Target, an MSMEG_0570 family protein from bacteria (possibly one domain of it): MPEMCFQIRWPDGQEENCYSPSLVIGDFLTPGQQYPVRDFVARCEQALTEASSRVQQKYGYFCSSAMDQLGRIQERAGHFETDPDGSVAVEAFKPGRR

Starting design, an 89-residue minibinder: HMSLKELLNDEDDSDEMLKIQIPYMELYIKEYEEKVKGSSEEIKYVLRLIQGQFDVVLRYRDKDVEKAKRILRNIKGMFKLLVRMVENQ

Structure prediction before any mutation:
Amino acid sequence: MPEMCFQIRWPDGQEENCYSPSLVIGDFLTPGQQYPVRDFVARCEQALTEASSRVQQKYGYFCSSAMDQLGRIQERAGHFETDPDGSVAVEAFKPGRR
Amino acid sequence: HMSLKELLNDEDDSDEMLKIQIPYMELYIKEYEEKVKGSSEEIKYVLRLIQGQFDVVLRYRDKDVEKAKRILRNIKGMFKLLVRMVENQ
């Protein structure tokens, strides 16, 4: 069950390396695609919540890393609340935690 | 000196104990990185989950101490599981 990172670029050009404990993020995001900020956040919420749920179902402990990543995405997305045309680009997936 | 058993079973929730426990948790994570090299991919994955959550503890230890404490408690539970998995392999 390999974990992975997804590399993104926010509407202001800032890049971020985001973590998922599960490959399930690939069911919601595609490298090379751009998503309106609100759509990106909704996709991340579904994916990271599912990833954490899978960890909890199998091992009995929720994945704090997945939920922390979601919270940081939600916080950063708030900076673009007034930019309806802003998009997040998904640049790459990388295996591993970093 | 705090043993792994003492670390995993310590229920002291003080800010001072958090500061003490963090370097011990780091020590035992590094010890288990070596210990699980010959283990199943599932056991290695559980250790990596612990490592990822420990990074969050380090992020919040000076920003939101109560969150860091909650996450460290979750890590201790998961580490107990890791120990049992390694013992039963």
């Amino acid at each position: 069950m390999p974990e992975m990172c997804f590399q993104i670029r926010w509407p202001d050009g800032q890049e971020e390396n985001c973590y998922s404990p599960s490959l399930v993020i690939g069911d919601f995001l595609t490298p090379g695609q751009q998503y309106p900020v609100r759509d990106f956040v909704a996709r991340c919420e579904q994916a990271l919540t599912e990833a954490s749920s899978r960890v909890q179902q199998k091992y009995g402990y929720f994945c704090s890393s997945a939920m922390d990543q979601l919270g940081r995405i939600q916080e950063r997305a708030g900076h673009f609340e007034t930019d309806p045309d802003g998009s997040v680009a998904v640049e790459a997936f990388k295996p591993g935690r970093r | 000196h705090m043993s792994l058993k003492e670390l995993l079973n310590d229920e002291d929730d003080s800010d001072e104990m958090l500061k003490i426990q963090i370097p011990y948790m780091e020590l035992y994570i590094k010890e288990y990185e070596e210990k699980v090299k010959g283990s199943s991919e599932e056991i290695k994955y559980v250790l990596r989950l612990i490592q990822g959550q420990f990074d969050v503890v380090l992020r919040y230890r000076d920003k939101d101490v109560e969150k860091a404490k909650r996450i460290l408690r979750n890590i201790k539970g998961m580490f107990k599981l890791l120990v049992r998995m390694v013992e039963n392999q």

The site on the target combined helical residues (V55, K58, Y59, S64, S65, D68, R72), strand residues (C5, Y19) and loops (M1–E3, P21, Y61–C63, G96–R98). The binder met it mainly through helix 3, with helix 4 lying against target Y59, Y61, F62 and S64. All structures and outcomes here were computed, and no affinity was measured. Every mutation was made in the binder and compared with the working design, the best one up to that point.

## Step 1: Q51N and R59M

The calculation strongly disfavored Q51N with R59M, both in helix 3. R59 had formed a salt bridge with target D68 and rested against target R72 despite their like charges. Neutral methionine only grazed them. Q51 had brushed target R97, while asparagine made no lasting contact. The lost bridge was a plausible cost, though the mutations were not separated.

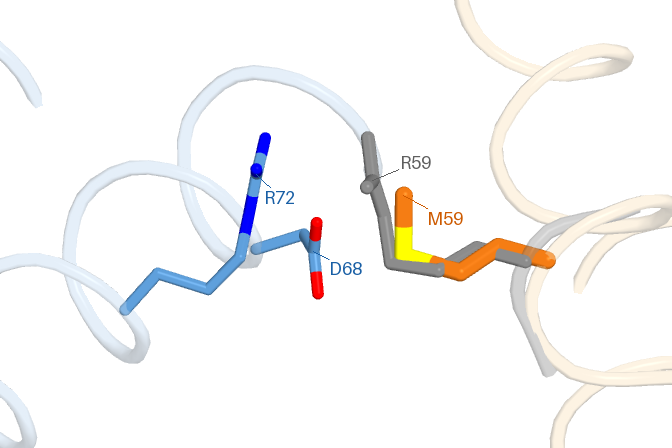
R59M beside target D68 and R72, with the old side chain in gray, the new one in orange and target residues in blue. Here and below, any dashes link polar atoms that lie close in one sampled model; a bond that most other predictions lack is treated as absent in the text.

## Step 2: V46F and I71V

V46F in helix 3 with I71V in helix 4 was favored, and the pair entered the working design. Each position kept its partner, 46 against target Y59 and 71 against target S64. A phenyl ring may cover a tyrosine better than valine can. Elsewhere, binder K67 gained a salt bridge to target D68, while the backbone of binder G52 and Q53 lost hydrogen bonds to target S65.

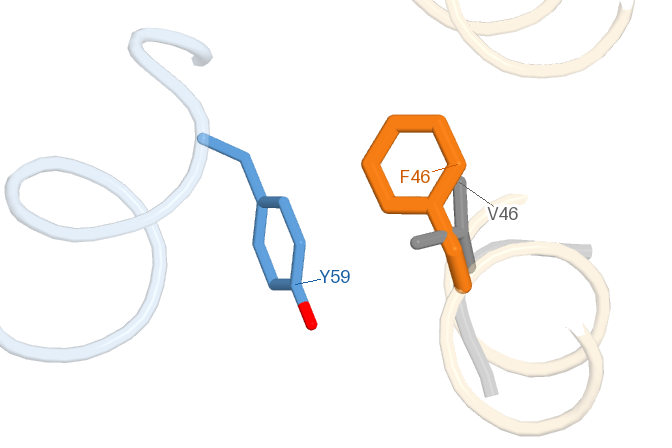
V46F beside target Y59.

## Step 3: E42R and G52A

E42R with G52A, both in helix 3, was heavily disfavored. The variant could not be placed reliably on the target, so its contacts were unknown. E42 had paired with target K58 and leaned on target Y59, while G52 had scarcely reached target S65 and R97. Putting a positive charge opposite the lysine could explain the result, but the alanine's share was unresolved.

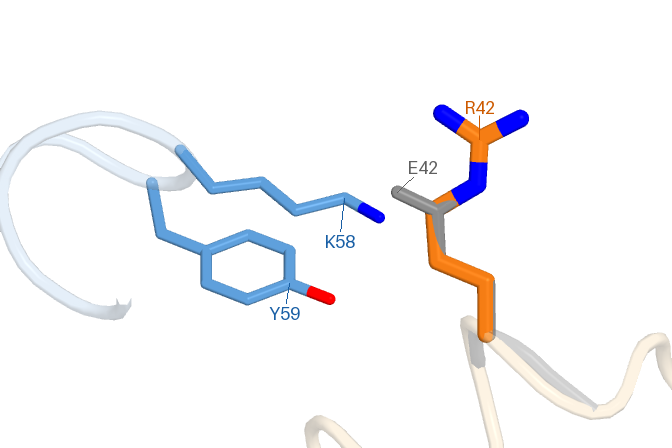
E42R, laid onto the earlier design's pose, with target K58 and Y59.

## Step 4: D10N and Q53D

The calculation favored D10N with Q53D, and both were carried forward. Loop position 10 had no persistent target contact before or after. In helix 3, D53 kept the glutamine's hydrogen bonds to the backbone of target S64 and S65, switched a hydrogen bond from the S64 side chain to that of S65, and stopped touching target C63. A short carboxylate is well suited to backbone NH groups and serine hydroxyls, making Q53D the likelier contributor, although it was not tested alone.

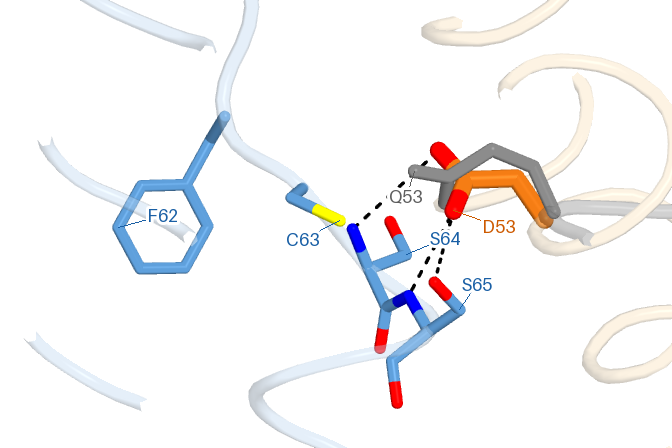
Q53D with target F62, C63, S64 and S65.

## Step 5: E42D and Y45L

Combining E42D and Y45L in helix 3 was strongly disfavored. D42 still reached target K58 and formed a salt bridge with it. Binder Y45 had touched target P2 and Y59 and hydrogen-bonded to the backbone of target P21, whereas leucine kept only the Y59 contact. Losing the tyrosine's reach and hydroxyl may have hurt, alongside any cost of shortening E42.

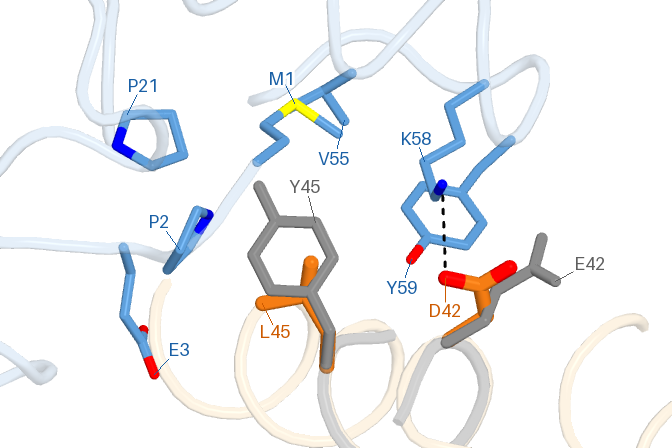
Y45L and E42D with target M1, P2, E3, P21, V55, K58 and Y59.

## Step 6: F46V

F46V, restoring the starting residue, was disfavored by a wide margin. Valine still touched target Y59, and binder E42 and Y45 even gained hydrogen bonds. This single mutation showed that phenylalanine mattered to the prediction, presumably through its broader surface against the target's ring.

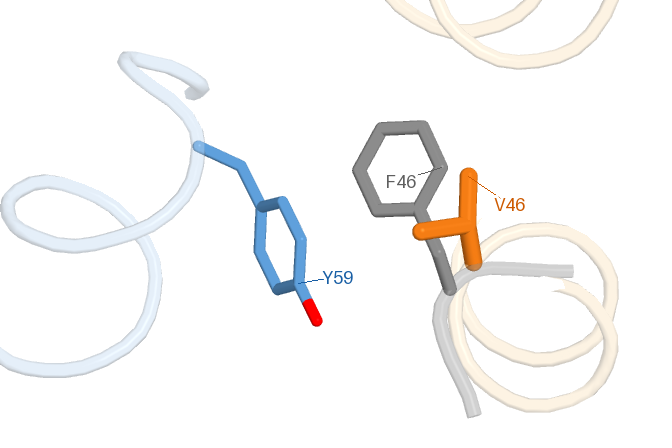
F46V beside target Y59.

## Step 7: G52R

G52R in helix 3 was favored and joined the working design. Glycine had made only glancing contact with target S65 and R97. Arginine lay against target Y19 and hydrogen-bonded to the backbone of target G96. Its length and polar tip apparently put vacant space to use, outweighing the loss of the salt bridge between binder D55 and target R97.

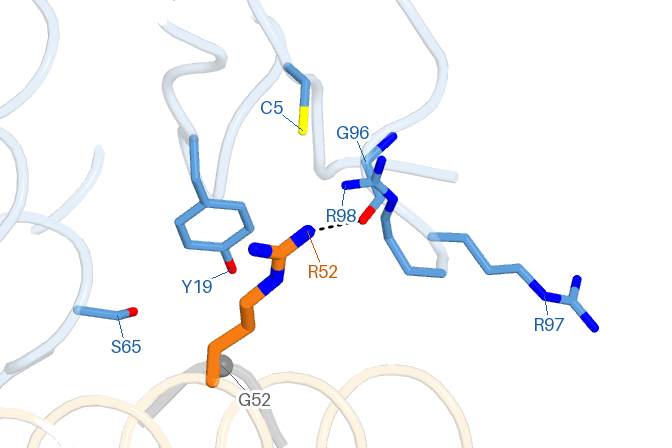
G52R with target C5, Y19, S65, G96, R97 and R98.

## Step 8: Y45W and L81Y

The calculation disfavored Y45W with L81Y. Tryptophan kept contact with target P2 and E3 and added target V55 and Y59, but lost the hydrogen bond to the target's P21 backbone. In helix 4, Y81 touched target Y59 and Y61 as leucine had. Binder E42 and L49 no longer rested on target Y59, suggesting that the larger rings disturbed the neighboring fit.

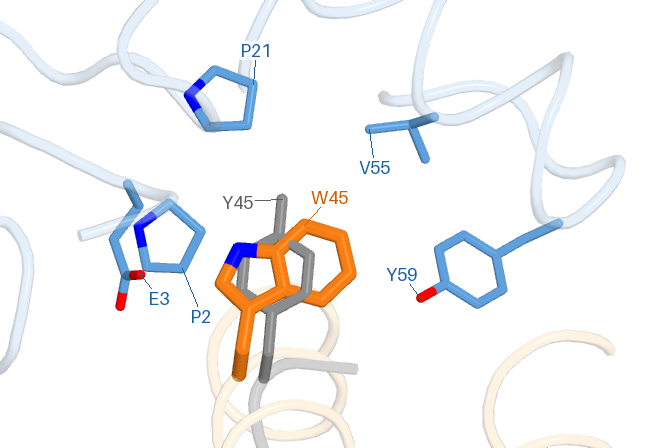
Y45W with target P2, E3, P21, V55 and Y59.

## Step 9: E42D and L81I

E42D paired with L81I was disfavored. Aspartate preserved the salt bridge to target K58 but lost the glutamate's hydrogen bond and packing with target Y59. Isoleucine kept target Y61 and also let go of Y59, while binder G77 lost its backbone hydrogen bond to Y61. Charge and hydrophobicity were conserved, so length and shape probably mattered.

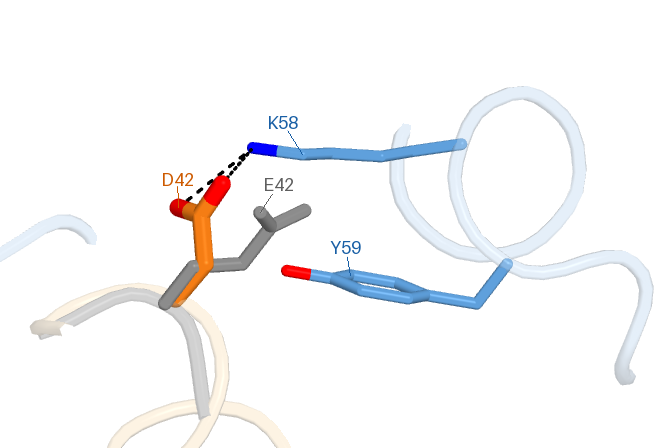
E42D with target K58 and Y59.

## Step 10: Y45D

On its own, Y45D was disfavored. Aspartate touched target M1 and hydrogen-bonded to its backbone, giving up target P2, E3 and P21. Binder R48 lost its salt bridge to target E3, although binder R52 gained one. Leucine, tryptophan and aspartate had all lacked the P21 hydrogen bond, consistent with a need for tyrosine's hydroxyl at the end of a ring.

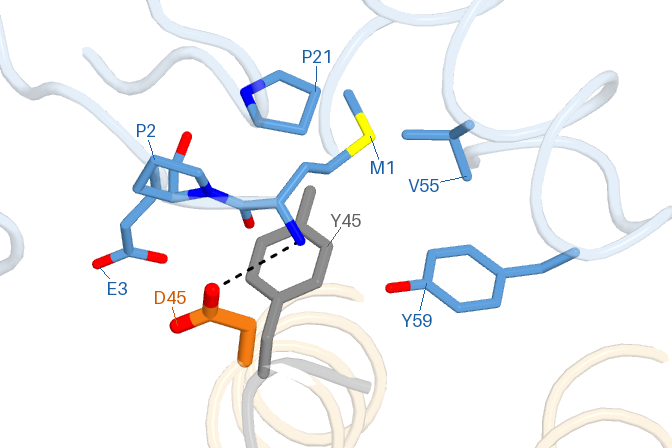
Y45D with target M1, P2, E3, P21, V55 and Y59.

## Step 11: F46W and D53N

F46W with D53N was sharply disfavored by the calculation. No dependable binding arrangement emerged. Tryptophan may have been too bulky beside target Y59, or neutral asparagine a poorer partner for target S64 and S65, but there were no reliable contacts to distinguish these explanations.

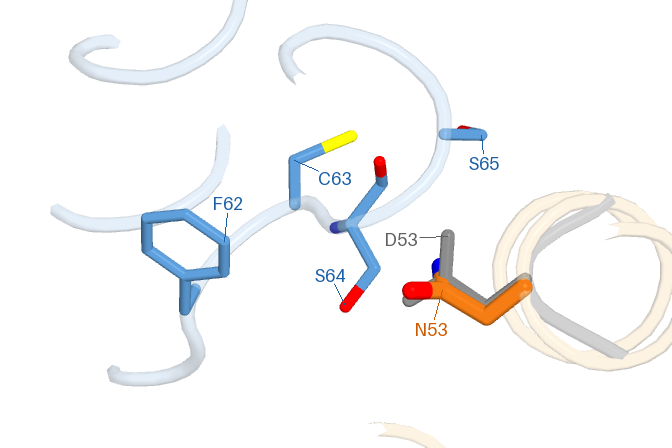
D53N, laid onto the earlier design's pose, with target F62, C63, S64 and S65.

## Step 12: Y60L

The calculation was essentially indifferent to Y60L in helix 3, and the working design kept its tyrosine. Y60 had hydrogen-bonded to target D68, while leucine found no stable partner. That bond seemed dispensable, perhaps because binder R59 also engaged D68.

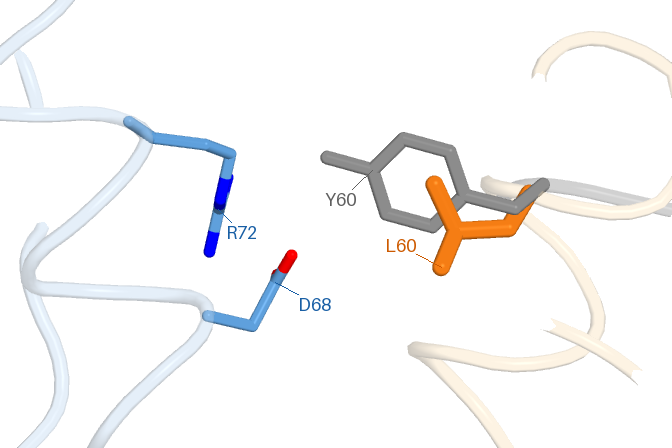
Y60L with target D68 and R72.

## Step 13: R48E and R59T

R48E with R59T, both in helix 3, was disfavored. R48 had formed a salt bridge with target E3 and lain against the like-charged target R97. Glutamate instead put a negative charge near E3. Threonine hydrogen-bonded to target R72 but lost the bridge to target D68. Binder R52 turned from target G96 to E3, which apparently did not make up for the changes.

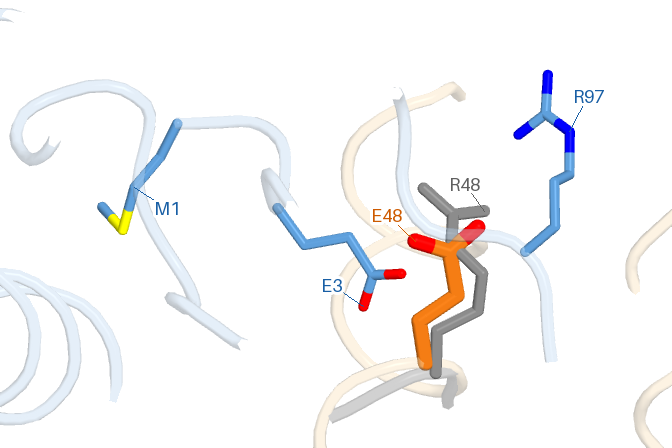
R48E with target M1, E3 and R97.

## Step 14: R48W and R52Q

The calculation strongly disfavored R48W with R52Q. Tryptophan spread over target E3, Y19, G96 and R97 but could not form a salt bridge. Glutamine stayed against Y19 without the hydrogen bond to G96. With both arginines gone, neither position could balance the charge of E3, and broader packing seemed a poor substitute.

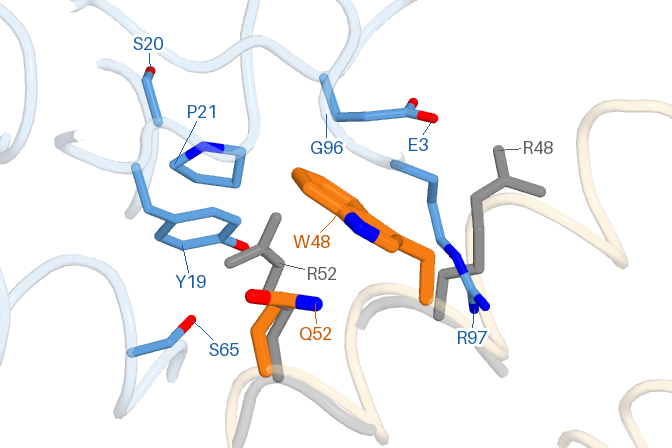
R48W and R52Q with target E3, Y19, S20, P21, S65, G96 and R97.

## Step 15: F46Y and R59M

F46Y together with R59M was disfavored. Tyrosine sat against target Y59 as phenylalanine had, with no new hydrogen bond from its hydroxyl. Methionine touched target R72 but not D68. Each replacement of binder R59 had removed the D68 bridge, making it a likely cost, though a second mutation was always present.

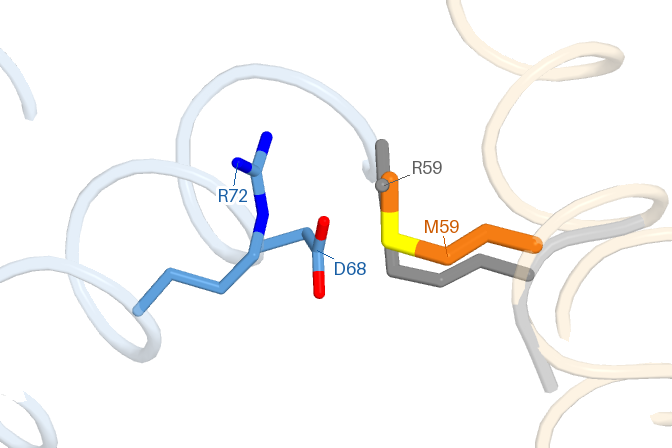
R59M with target D68 and R72.

## Step 16: R48M and Y60N

The calculation disfavored R48M with Y60N. Methionine touched target E3 and Y19 without a salt bridge, and binder R52 again left target G96 for E3. N60 hardly reached target D68. Since leucine had been tolerated at 60, R48M was the likelier cause.

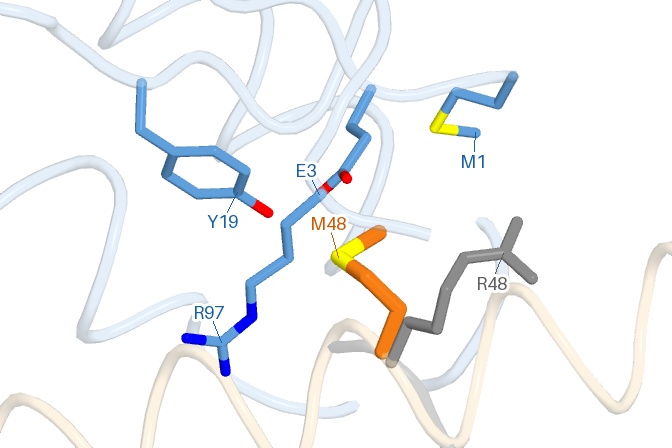
R48M with target M1, E3, Y19 and R97.

## What the predictions favor

The best design overall came from step 7 and carried D10N, V46F, G52R, Q53D and I71V. It was strongly favored over the starting design, and its interface was predicted with confidence.

Final design: HMSLKELLNNEDDSDEMLKIQIPYMELYIKEYEEKVKGSSEEIKYFLRLIQRDFDVVLRYRDKDVEKAKRVLRNIKGMFKLLVRMVENQ

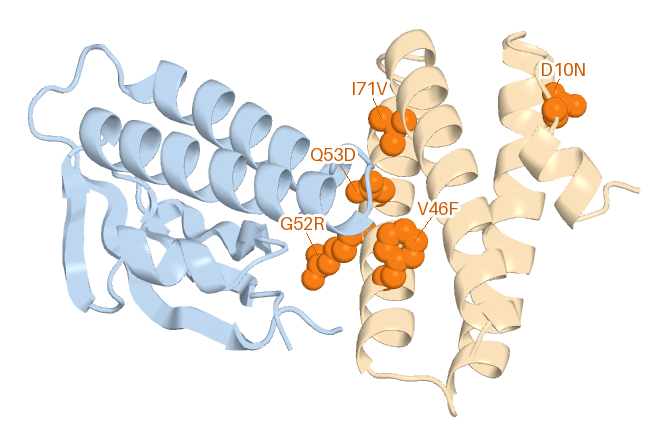
The whole final complex, with the target in pale blue, the binder in pale orange and side chains that differ from the start as orange spheres.

The predictions favor a hydrophobic surround for target Y59 and Y61, supplied by binder F46, L49, M78, L81 and M85. Single mutations support phenylalanine at 46, tyrosine at 45 reaching the target's P21 backbone, and arginine at 52 reaching target Y19 and G96.

Paired mutations suggest, less firmly, that the binder should offer glutamate at 42 for target K58 and Y59, aspartate at 53 for target S64 and S65, and arginines at 48 and 59 for target E3 and D68. Binder position 60 tolerated leucine.

The predictions argue against shrinking the aromatic residues at binder positions 45 and 46, removing or reversing the paired charges, and adding bulk at the expense of a hydrogen bond or salt bridge.